The starting design was a 77-residue helical minibinder aimed at dual specificity phosphatase 1.

Target sequence: MYPPSEGGPVEILPFLYLGSAYHASRKDMLDALGITALINVSANCPNHFEGHYQYKSIPVEDNHKADISSWFNEAIDFIDSVKNDGGRVFVHCQAGISRSATICLAYLMRTNRVKLDEAFEFVKQRRSIISPNFSFMGQLLQFDNTDAVPFYMTVLFIYFYISALGFLPSQT

Starting binder sequence: GLKEYKKELEELLEEYKKTGKKNVIVKFLAWQQKFLELYDELVDPNNPEDVKIFKEIMEISKEFFEEIQERAKKKNQ

Here is the predicted structure of the unmutated complex.
């Protein structure tokens, strides 16, 4: 049974889709979109349909210790290989918010030659809940070949501030 | 503990004020993520000293973001 409010995988590019572990468990949804390959960006999410799709695993956690950027080139090569074979890639993690979004952003930045800000806006418009953790945003910023400081740094500060204050009783 | 995390942040801000380098922003973002993950273990909201140090951390973080934005405005001029 579907969660009532959860939509399907989101198209980022004609060959590149983004979503959650729930979507990755739904062969009917994957097949309806013509998915031929998955990137599982998690340490603990299973690959449900080995033998039916081409899988790449990126076993990282969603925390400050994870070195997700060391996987960027492999992920980009995998997506391009599947695209060049005429297939479609579904990139997922647990929630489709941080890890899988980070991989999609790295792909756009490298292959479409856009800055982090532009890539982030593009993906955010399509899946509004994306929010890579701060460490992953830093790793993406390092991957960006420009010296430009993203305008969304104020937004990141506001998120940090609100998140931290949410743990304190009564603020003055 | 919480004092050590504050000291790390102070050192990052000092380095950024000296160098203005993107790499220091990357370290600051990593520090922020780590702090948020450890917050429940580091800060007792019923301990006034912890709350005081936490508020100092937030002020230093705000100064860091302001310095980042100020330097970004100068580059765009």
């Amino acid at each position: 049974m579907y969660p009532p409010s959860e939509g399907g995988p989101v198209e980022i590019l004609p060959f590149l889709y983004l979503g959650s572990a729930y979507h990755a468990s739904r062969k009917d949804m994957l097949d309806a979109l013509g998915i031929t390959a998955l990137i599982n960006v998690s340490a603990n999410c299973p690959n449900h349909f080995e033998g039916h799709y081409q899988y790449k695993s990126i076993p990282v956690e969603d925390n400050h210790k994870a070195d997700i950027s060391s996987w960027f080139n492999e992920a980009i090569d995998f997506i391009d290989s599947v695209k060049n074979d005429g297939g479609r890639v579904f990139v997922h993690c647990q929630a489709g918010i941080s890890r899988s979004a980070t991989i999609c952003l790295a792909y756009l930045m490298r292959t479409n030659r856009v800055k982090l800000d532009e890539a982030f806006e593009f993906v955010k418009q399509r899946r509004s809940i994306i929010s890579p953790n701060f460490s992953f945003m830093g790793q993406l910023l390092q991957f960006d070949n420009t010296d430009a400081v993203p305008f969304y740094m104020t937004v990141l500060f506001i998120y940090f501030y609100i998140s931290a204050l949410g743990f304190l009783p009564s603020q003055t | 503990g919480l004092k050590e995390y504050k000291k790390e942040l102070e050192e990052l801000l000092e380095e950024y004020k000296k160098t203005g380098k993107k790499n220091v922003i990357v370290k600051f973002l990593a520090w922020q993520q780590k702090f948020l993950e450890l917050y429940d273990e580091l800060v007792d909201p019923n301990n006034p000293e912890d709350v005081k140090i936490f508020k100092e951390i937030m002020e230093i973080s705000k100064e860091f973001f302001e310095e980042i934005q100020e330097r970004a405005k100068k580059k765009n001029q």

Binder helices 2 and 3 lay across a largely hydrophobic target surface running from Phe134 to Leu168. Helix 2 also made hydrogen bonds to the target's backbone and to its His64. All structures here were computed, and the effect of each mutation was inferred from them, with nothing measured.

Each mutant was compared with the parent sequence, meaning the best design up to that point. Mutated residues are always the binder's.

## Mutant 1

The mutations were Phe35His, Tyr39Ile and Lys75Glu. Phe35 had rested on target Phe160 and Tyr39 on target Phe167, while Lys75 only grazed target Asp147. With these changes, predicted affinity fell sharply.

No reliable binding arrangement emerged. A polar histidine may have suited Phe160 poorly, but the three effects could not be separated.

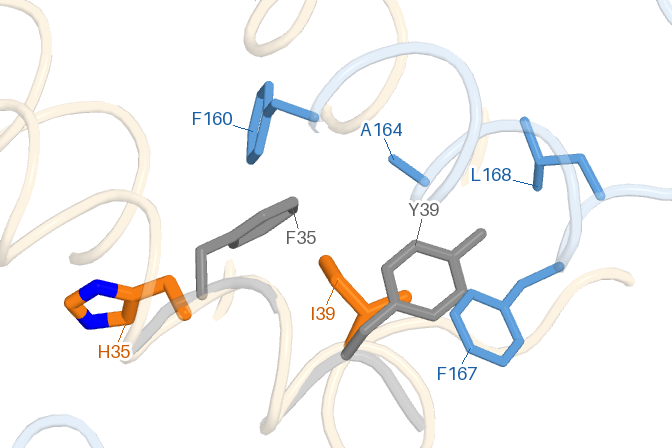
Tyr39Ile and Phe35His overlaid on the parent's pose near target Phe160 and Phe167, with old side chains gray, new ones orange and target residues blue. In every panel, a dashed line is a polar contact in that particular model; the discussion ignores those that don't recur across predictions.

## Mutant 2

Lys22 had packed against target Leu141 and hydrogen-bonded to the backbone of Leu141, Asp144 and Thr146. Lys62 had leaned on target Phe157. When the binder took on Lys22Arg and Lys62Tyr, the predicted result was a loss of binding.

Arg22 traded the Asp144 bond for one to target Ala148 and also touched Asp147, while Tyr62 stayed on Phe157. Lysine's compact charged tip may have fitted the cluster of backbone oxygens better, though Tyr62 could also have been responsible.

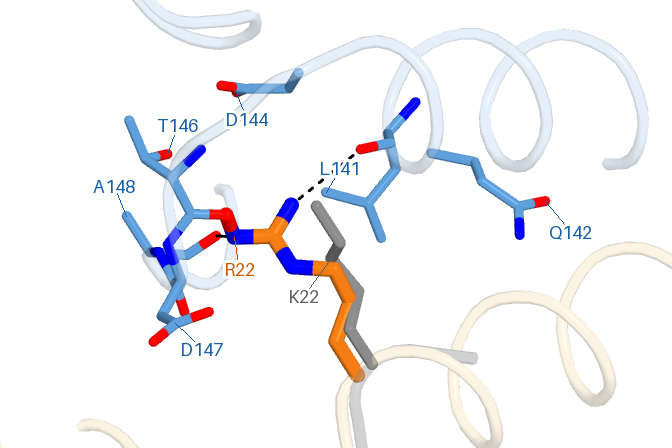
Lys22Arg beside target Leu141, Asp144, Thr146 and Ala148.

## Mutant 3

This combined Lys22Asn, Ile25Tyr and Pro45Val. Lys22 had supplied those backbone bonds, Ile25 had touched target Leu141 and Met153, and Pro45 had met target Pro169. My read on the prediction: a large loss in affinity.

The binder had no dependable placement. Asparagine was probably too short to replace lysine, and tyrosine may have crowded the space Ile25 had filled.

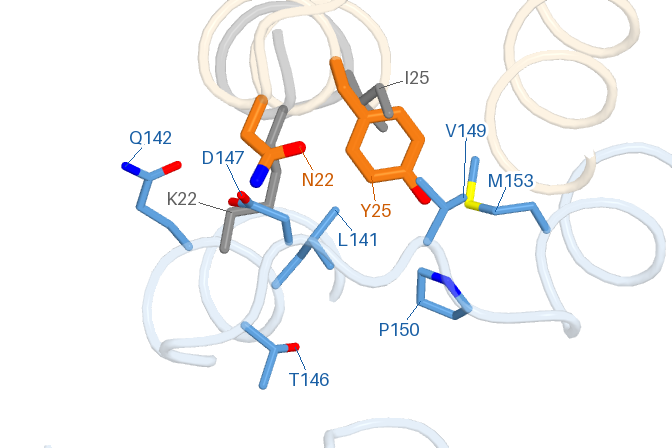
Lys22Asn and Ile25Tyr overlaid on the parent's pose near target Leu141, Thr146 and Met153.

## Mutant 4

Phe54Tyr, Lys62Trp and Phe65Met all fell on helix 3. Phe54 had contacted target Ala164 and Leu168, Lys62 target Phe157, and Phe65 target Met153 and Phe157. Predicted binding was far worse than the parent's.

The modelled complex was too uncertain to read. Losing the ring at 65, adding bulk at 62 or burying a hydroxyl at 54 could each have disturbed the packing.

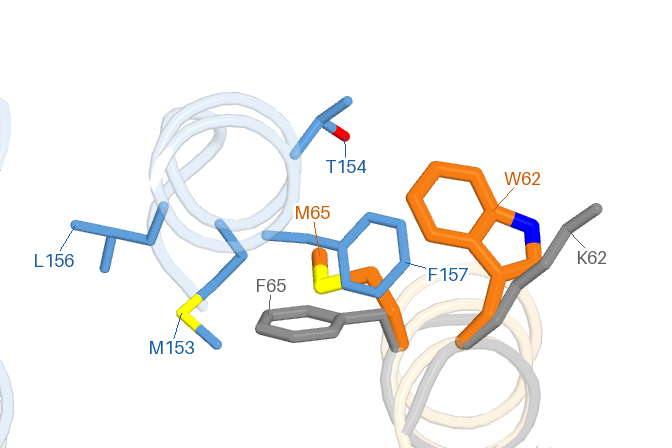
Phe65Met and Lys62Trp overlaid on the parent's pose near target Met153 and Phe157.

## Mutant 5

Here the mutations were Asp40Asn, Phe65Tyr and Gln69Ala. Asp40 had no consistent partner, Phe65 sat on target Met153 and Phe157, and Gln69 hydrogen-bonded to target Thr154. With this set, affinity was predicted to increase, and the mutant became the parent sequence.

Asn40 reached target Phe167, Tyr65 added target Leu156 to its contacts, and Ala69 just brushed Thr154. Broader packing and a neutral residue beside Phe167 plausibly outweighed the lost hydrogen bond.

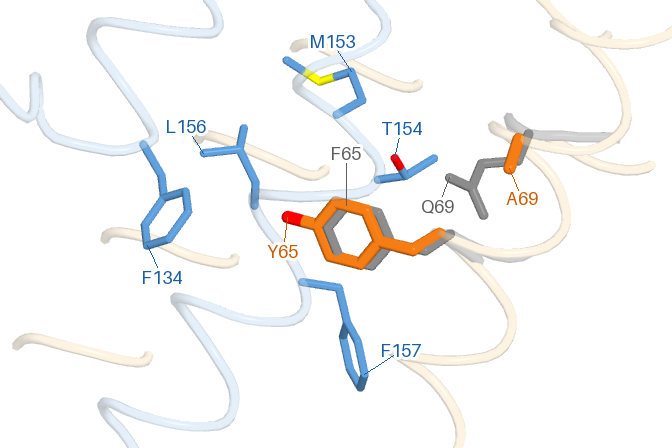
Phe65Tyr and Gln69Ala with target Met153, Thr154, Leu156 and Phe157.

## Mutant 6

In the new parent, Tyr39 lay on target Phe167 and bonded to the backbone of target Ser163, while Ala72 scarcely reached target Val149. Once the binder took on Tyr39His and Ala72Ile, the computed result was improved binding, so both were carried forward.

His39 kept Phe167 and moved its hydrogen bond to the backbone of target Ala164. Ile72 packed against Val149, likely filling space that alanine had left empty. Binder Leu36 and Ser61 also picked up target Ser163 and Phe160, respectively. Either mutation could have driven the gain.

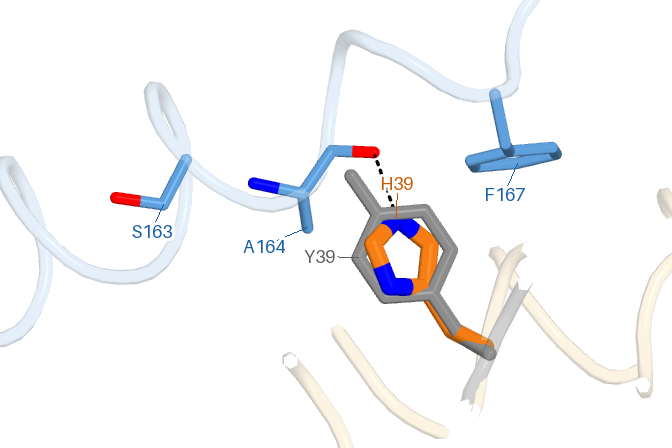
Tyr39His with target Ser163, Ala164 and Phe167.

## Mutant 7

The changes were Ile25Thr, Leu29His and Ala69Arg. Ile25 had covered target Leu141 and Val149, Leu29 target Phe134 and Gly138, and Ala69 target Thr154. My read here: a steep predicted drop in affinity.

No trustworthy pose was found. Two polar side chains on a greasy surface were a likely cause, though the long arginine may also have been hard to accommodate.

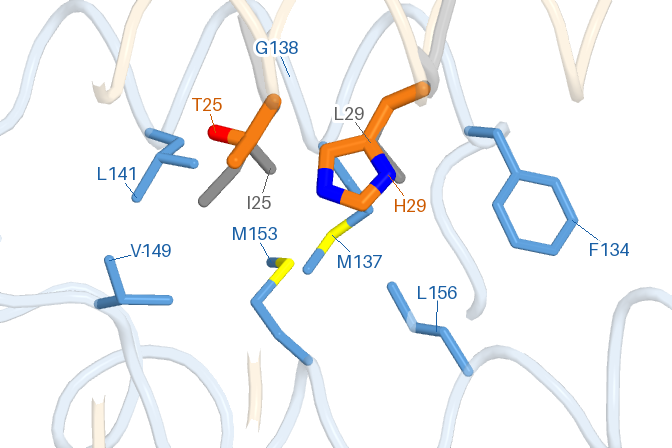
Leu29His and Ile25Thr overlaid on the parent's pose near target Phe134, Gly138, Leu141 and Val149.

## Mutant 8

This mutant carried Glu4Asp, Gln32Leu and Asn40Gly. Glu4, on helix 1, had no regular target contact. Gln32 lay against target Phe134 and Phe160, and Asn40 skimmed target Gly166 and Phe167. Modelled binding was much worse than the parent's.

The binder's position was left unresolved. Leucine would seem a natural partner for two phenylalanines, so the contacts offered no clear explanation. Glycine may have weakened helix 2.

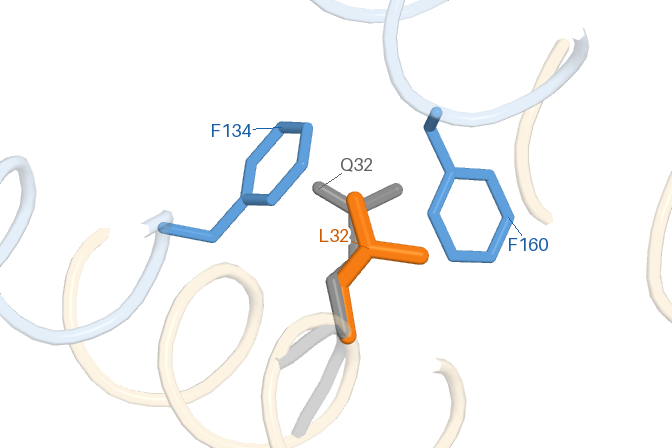
Gln32Leu overlaid on the parent's pose between target Phe134 and Phe160.

## Mutant 9

Lys34 had touched target His64, and Val43, in a binder loop, had touched target Phe167. With Lys34Leu and Val43Ile, affinity was predicted to decrease.

Both new residues kept the same partners, so the contacts did not account for the loss.

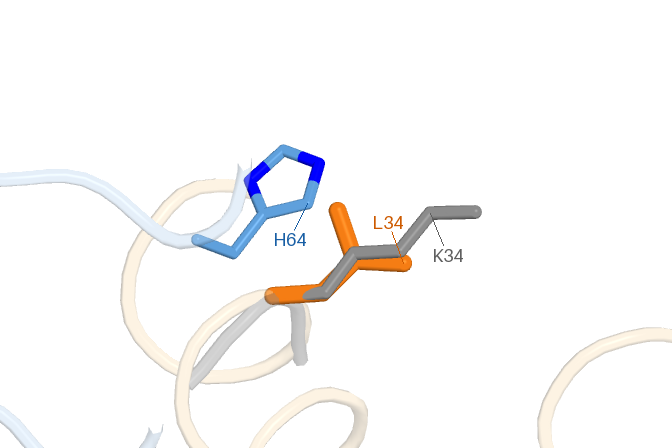
Lys34Leu next to target His64.

## Mutant 10

Lys22Ile was paired with Gln32Leu. Lys22 had bonded to the backbone of target Leu141, Asp144 and Thr146, and Gln32 had contacted target Phe134 and Phe160. When the binder took on both, the predicted result was a severe loss of binding.

No convincing complex formed. Isoleucine's side chain cannot donate hydrogen bonds, which offered a ready explanation. Still, Gln32Leu had now appeared in two heavy losses and remained a suspect too.

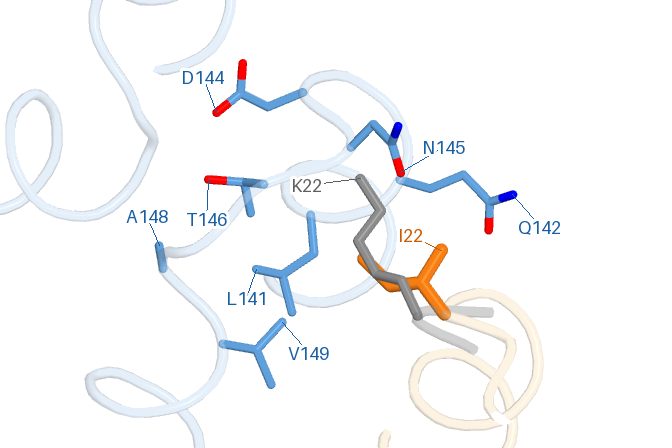
Lys22Ile among target Leu141, Asp144 and Thr146.

## Mutant 11

The mutations were Leu29Lys, Gln33Ile and Ile72His. Leu29 had sat on target Phe134 and Gly138, and Ile72 on target Val149. Gln33 had nestled among target His64, Asn133, Phe134 and Ser135, bonding to the Phe134 backbone. My read on this prediction: much weaker affinity.

The docking was unreliable. The set put polar groups at two hydrophobic contacts and removed a hydrogen-bonding amide, and any of these mismatches could have mattered.

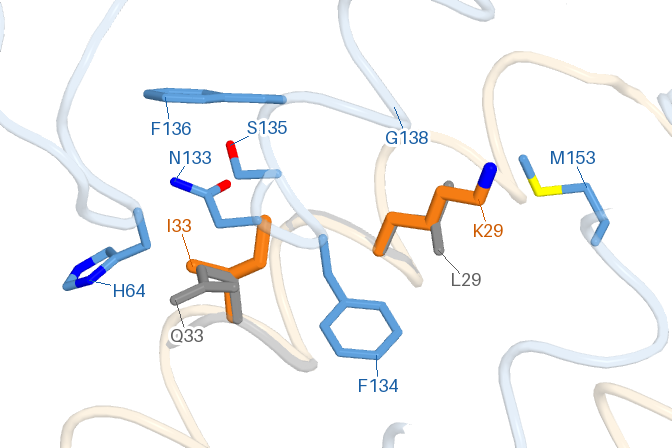
Leu29Lys and Gln33Ile overlaid on the parent's pose near target His64, Phe134, Ser135 and Gly138.

## Mutant 12

Pro45 had contacted target Pro169, and Tyr65 had spanned target Met153, Leu156 and Phe157. After Pro45Val and Tyr65Val, computed binding was far below the parent's.

No clear pose resulted. Valine was probably too small to replace the ring at 65, consistent with the earlier mutant carrying methionine there. Losing proline may also have loosened the binder's loop.

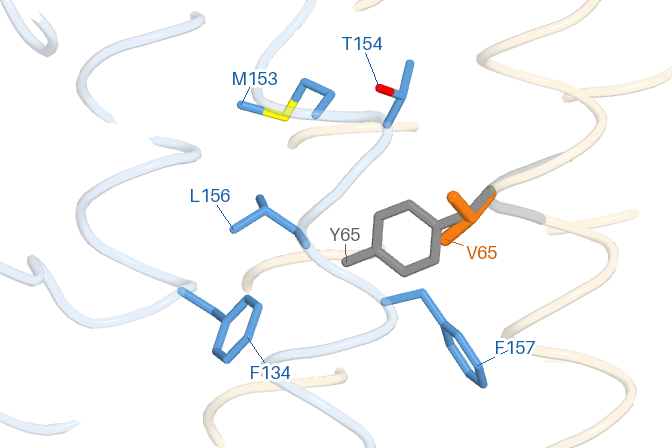
Tyr65Val overlaid on the parent's pose near target Met153, Leu156 and Phe157.

## Mutant 13

Asn23 had no lasting target contact, while His39 lay on target Phe167 and bonded to the backbone of target Ala164. With Asn23Glu and His39Lys, predicted affinity rose, and this became the parent sequence.

Lys39 kept both interactions and also packed against Ala164. Glu23 lightly touched target Gln142, which binder Val26 no longer contacted. Lysine's flexible chain may have lain along Phe167 while its amine reached the end of the target helix, though Glu23 may have contributed too.

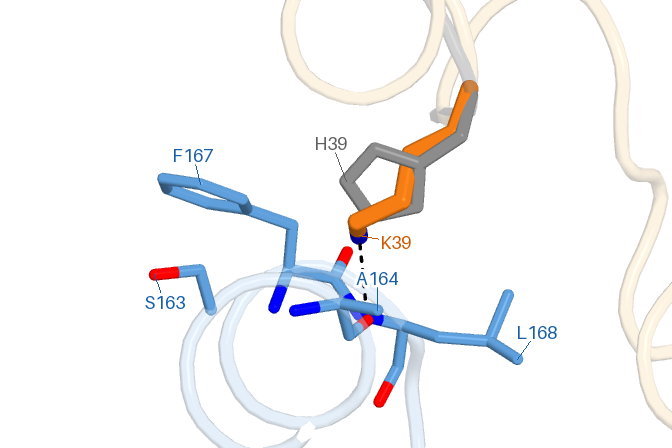
His39Lys with target Ala164 and Phe167.

## Mutant 14

This one introduced Lys34Tyr, Asn40Ser and Pro45Lys. Lys34 had met target His64, Asn40 had rested on target Phe167, and Pro45 had grazed target Leu168. When the binder took these on, the predicted result was essentially no change in binding, so the parent stayed.

Tyr34 kept His64, and Lys45 reached Phe167 while Ser40 nearly lost it. Binder Leu36, Tyr65 and Ala69 lost contact with target Ala164, Met153 and Thr154, respectively. Gains and losses may have cancelled.

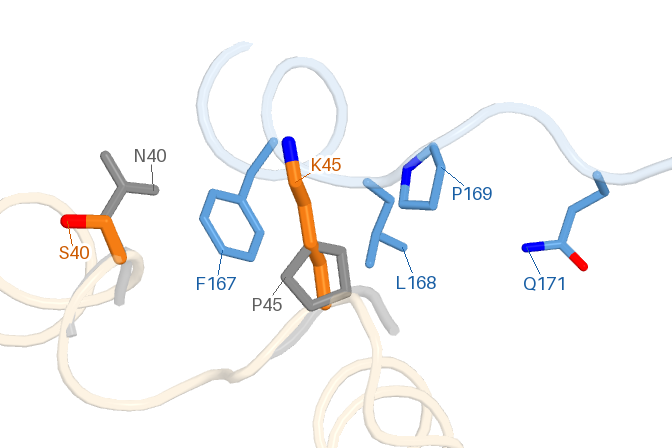
Pro45Lys and Asn40Ser near target Phe167 and Leu168.

## Mutant 15

The mutations were Lys34Arg, Glu37Leu and Lys39His. Lys34 had touched target His64, and Lys39 had engaged target Ala164 and Phe167. Glu37 had packed on target Asn63 and His64, hydrogen-bonding to both the backbone and side chain of His64. My read: a major loss in predicted affinity.

The binder had no credible placement. His39 had served in an earlier parent and position 34 had varied without such a collapse, so losing Glu37's hydrogen bonds was the likeliest cause.

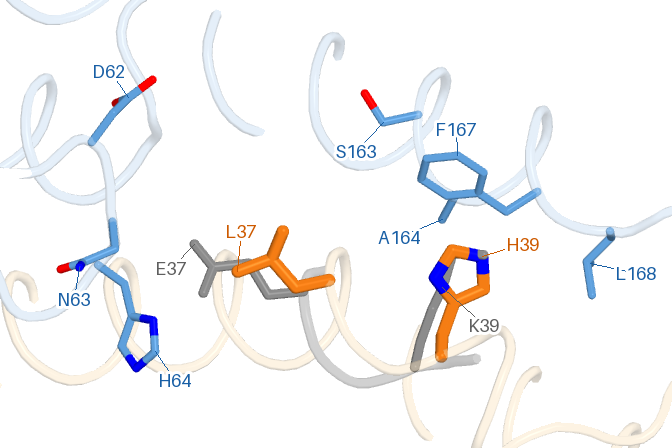
Lys39His and Glu37Leu overlaid on the parent's pose near target Asn63, His64, Ala164 and Phe167.

## The resulting design

The best design overall was mutant 13, carrying Asn23Glu, Tyr39Lys, Asp40Asn, Phe65Tyr, Gln69Ala and Ala72Ile relative to the start. It was predicted to bind far better than the starting design, with a confidently modelled interface.

Final sequence: GLKEYKKELEELLEEYKKTGKKEVIVKFLAWQQKFLELKNELVDPNNPEDVKIFKEIMEISKEFYEEIAERIKKKNQ

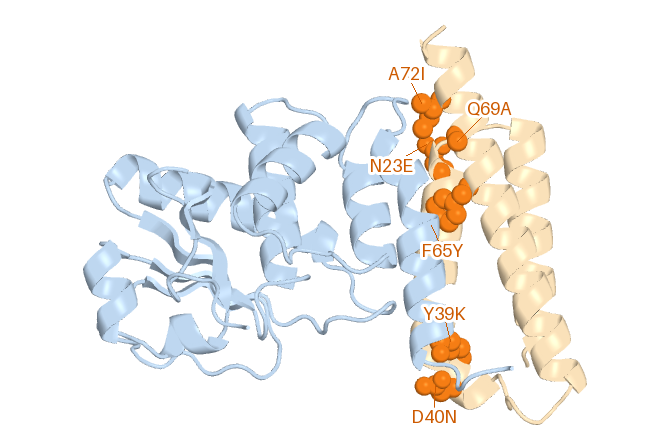
The whole final complex, with the target pale blue, the binder pale orange and side chains that differ from the start as orange spheres.

Since mutations always came in groups, preferences at single positions remained inferences. The predictions favored a hydrophobic center: binder Ile25, Leu29 and Ile72 over target Phe134, Leu141 and Val149, and binder Phe35, Leu36, Phe54 and Met58 around target Phe160 and Ala164. They also favored an aromatic ring at binder position 65, against target Met153, Leu156 and Phe157.

Around that center, they favored polar side chains with the reach to make hydrogen bonds. Binder Lys22 served the target backbone at Leu141, Asp144 and Thr146, Gln33 the Phe134 backbone, Glu37 target His64, and Lys39 the Ala164 backbone. Binder positions 34, 40 and 45 looked more forgiving.

The changes to avoid, going by the predictions, were polar residues at binder positions 25, 29 and 35, non-aromatic ones at 65, leucine in place of Gln32, and hydrophobic replacements for the hydrogen-bonding residues at 22, 33, 37 and 39.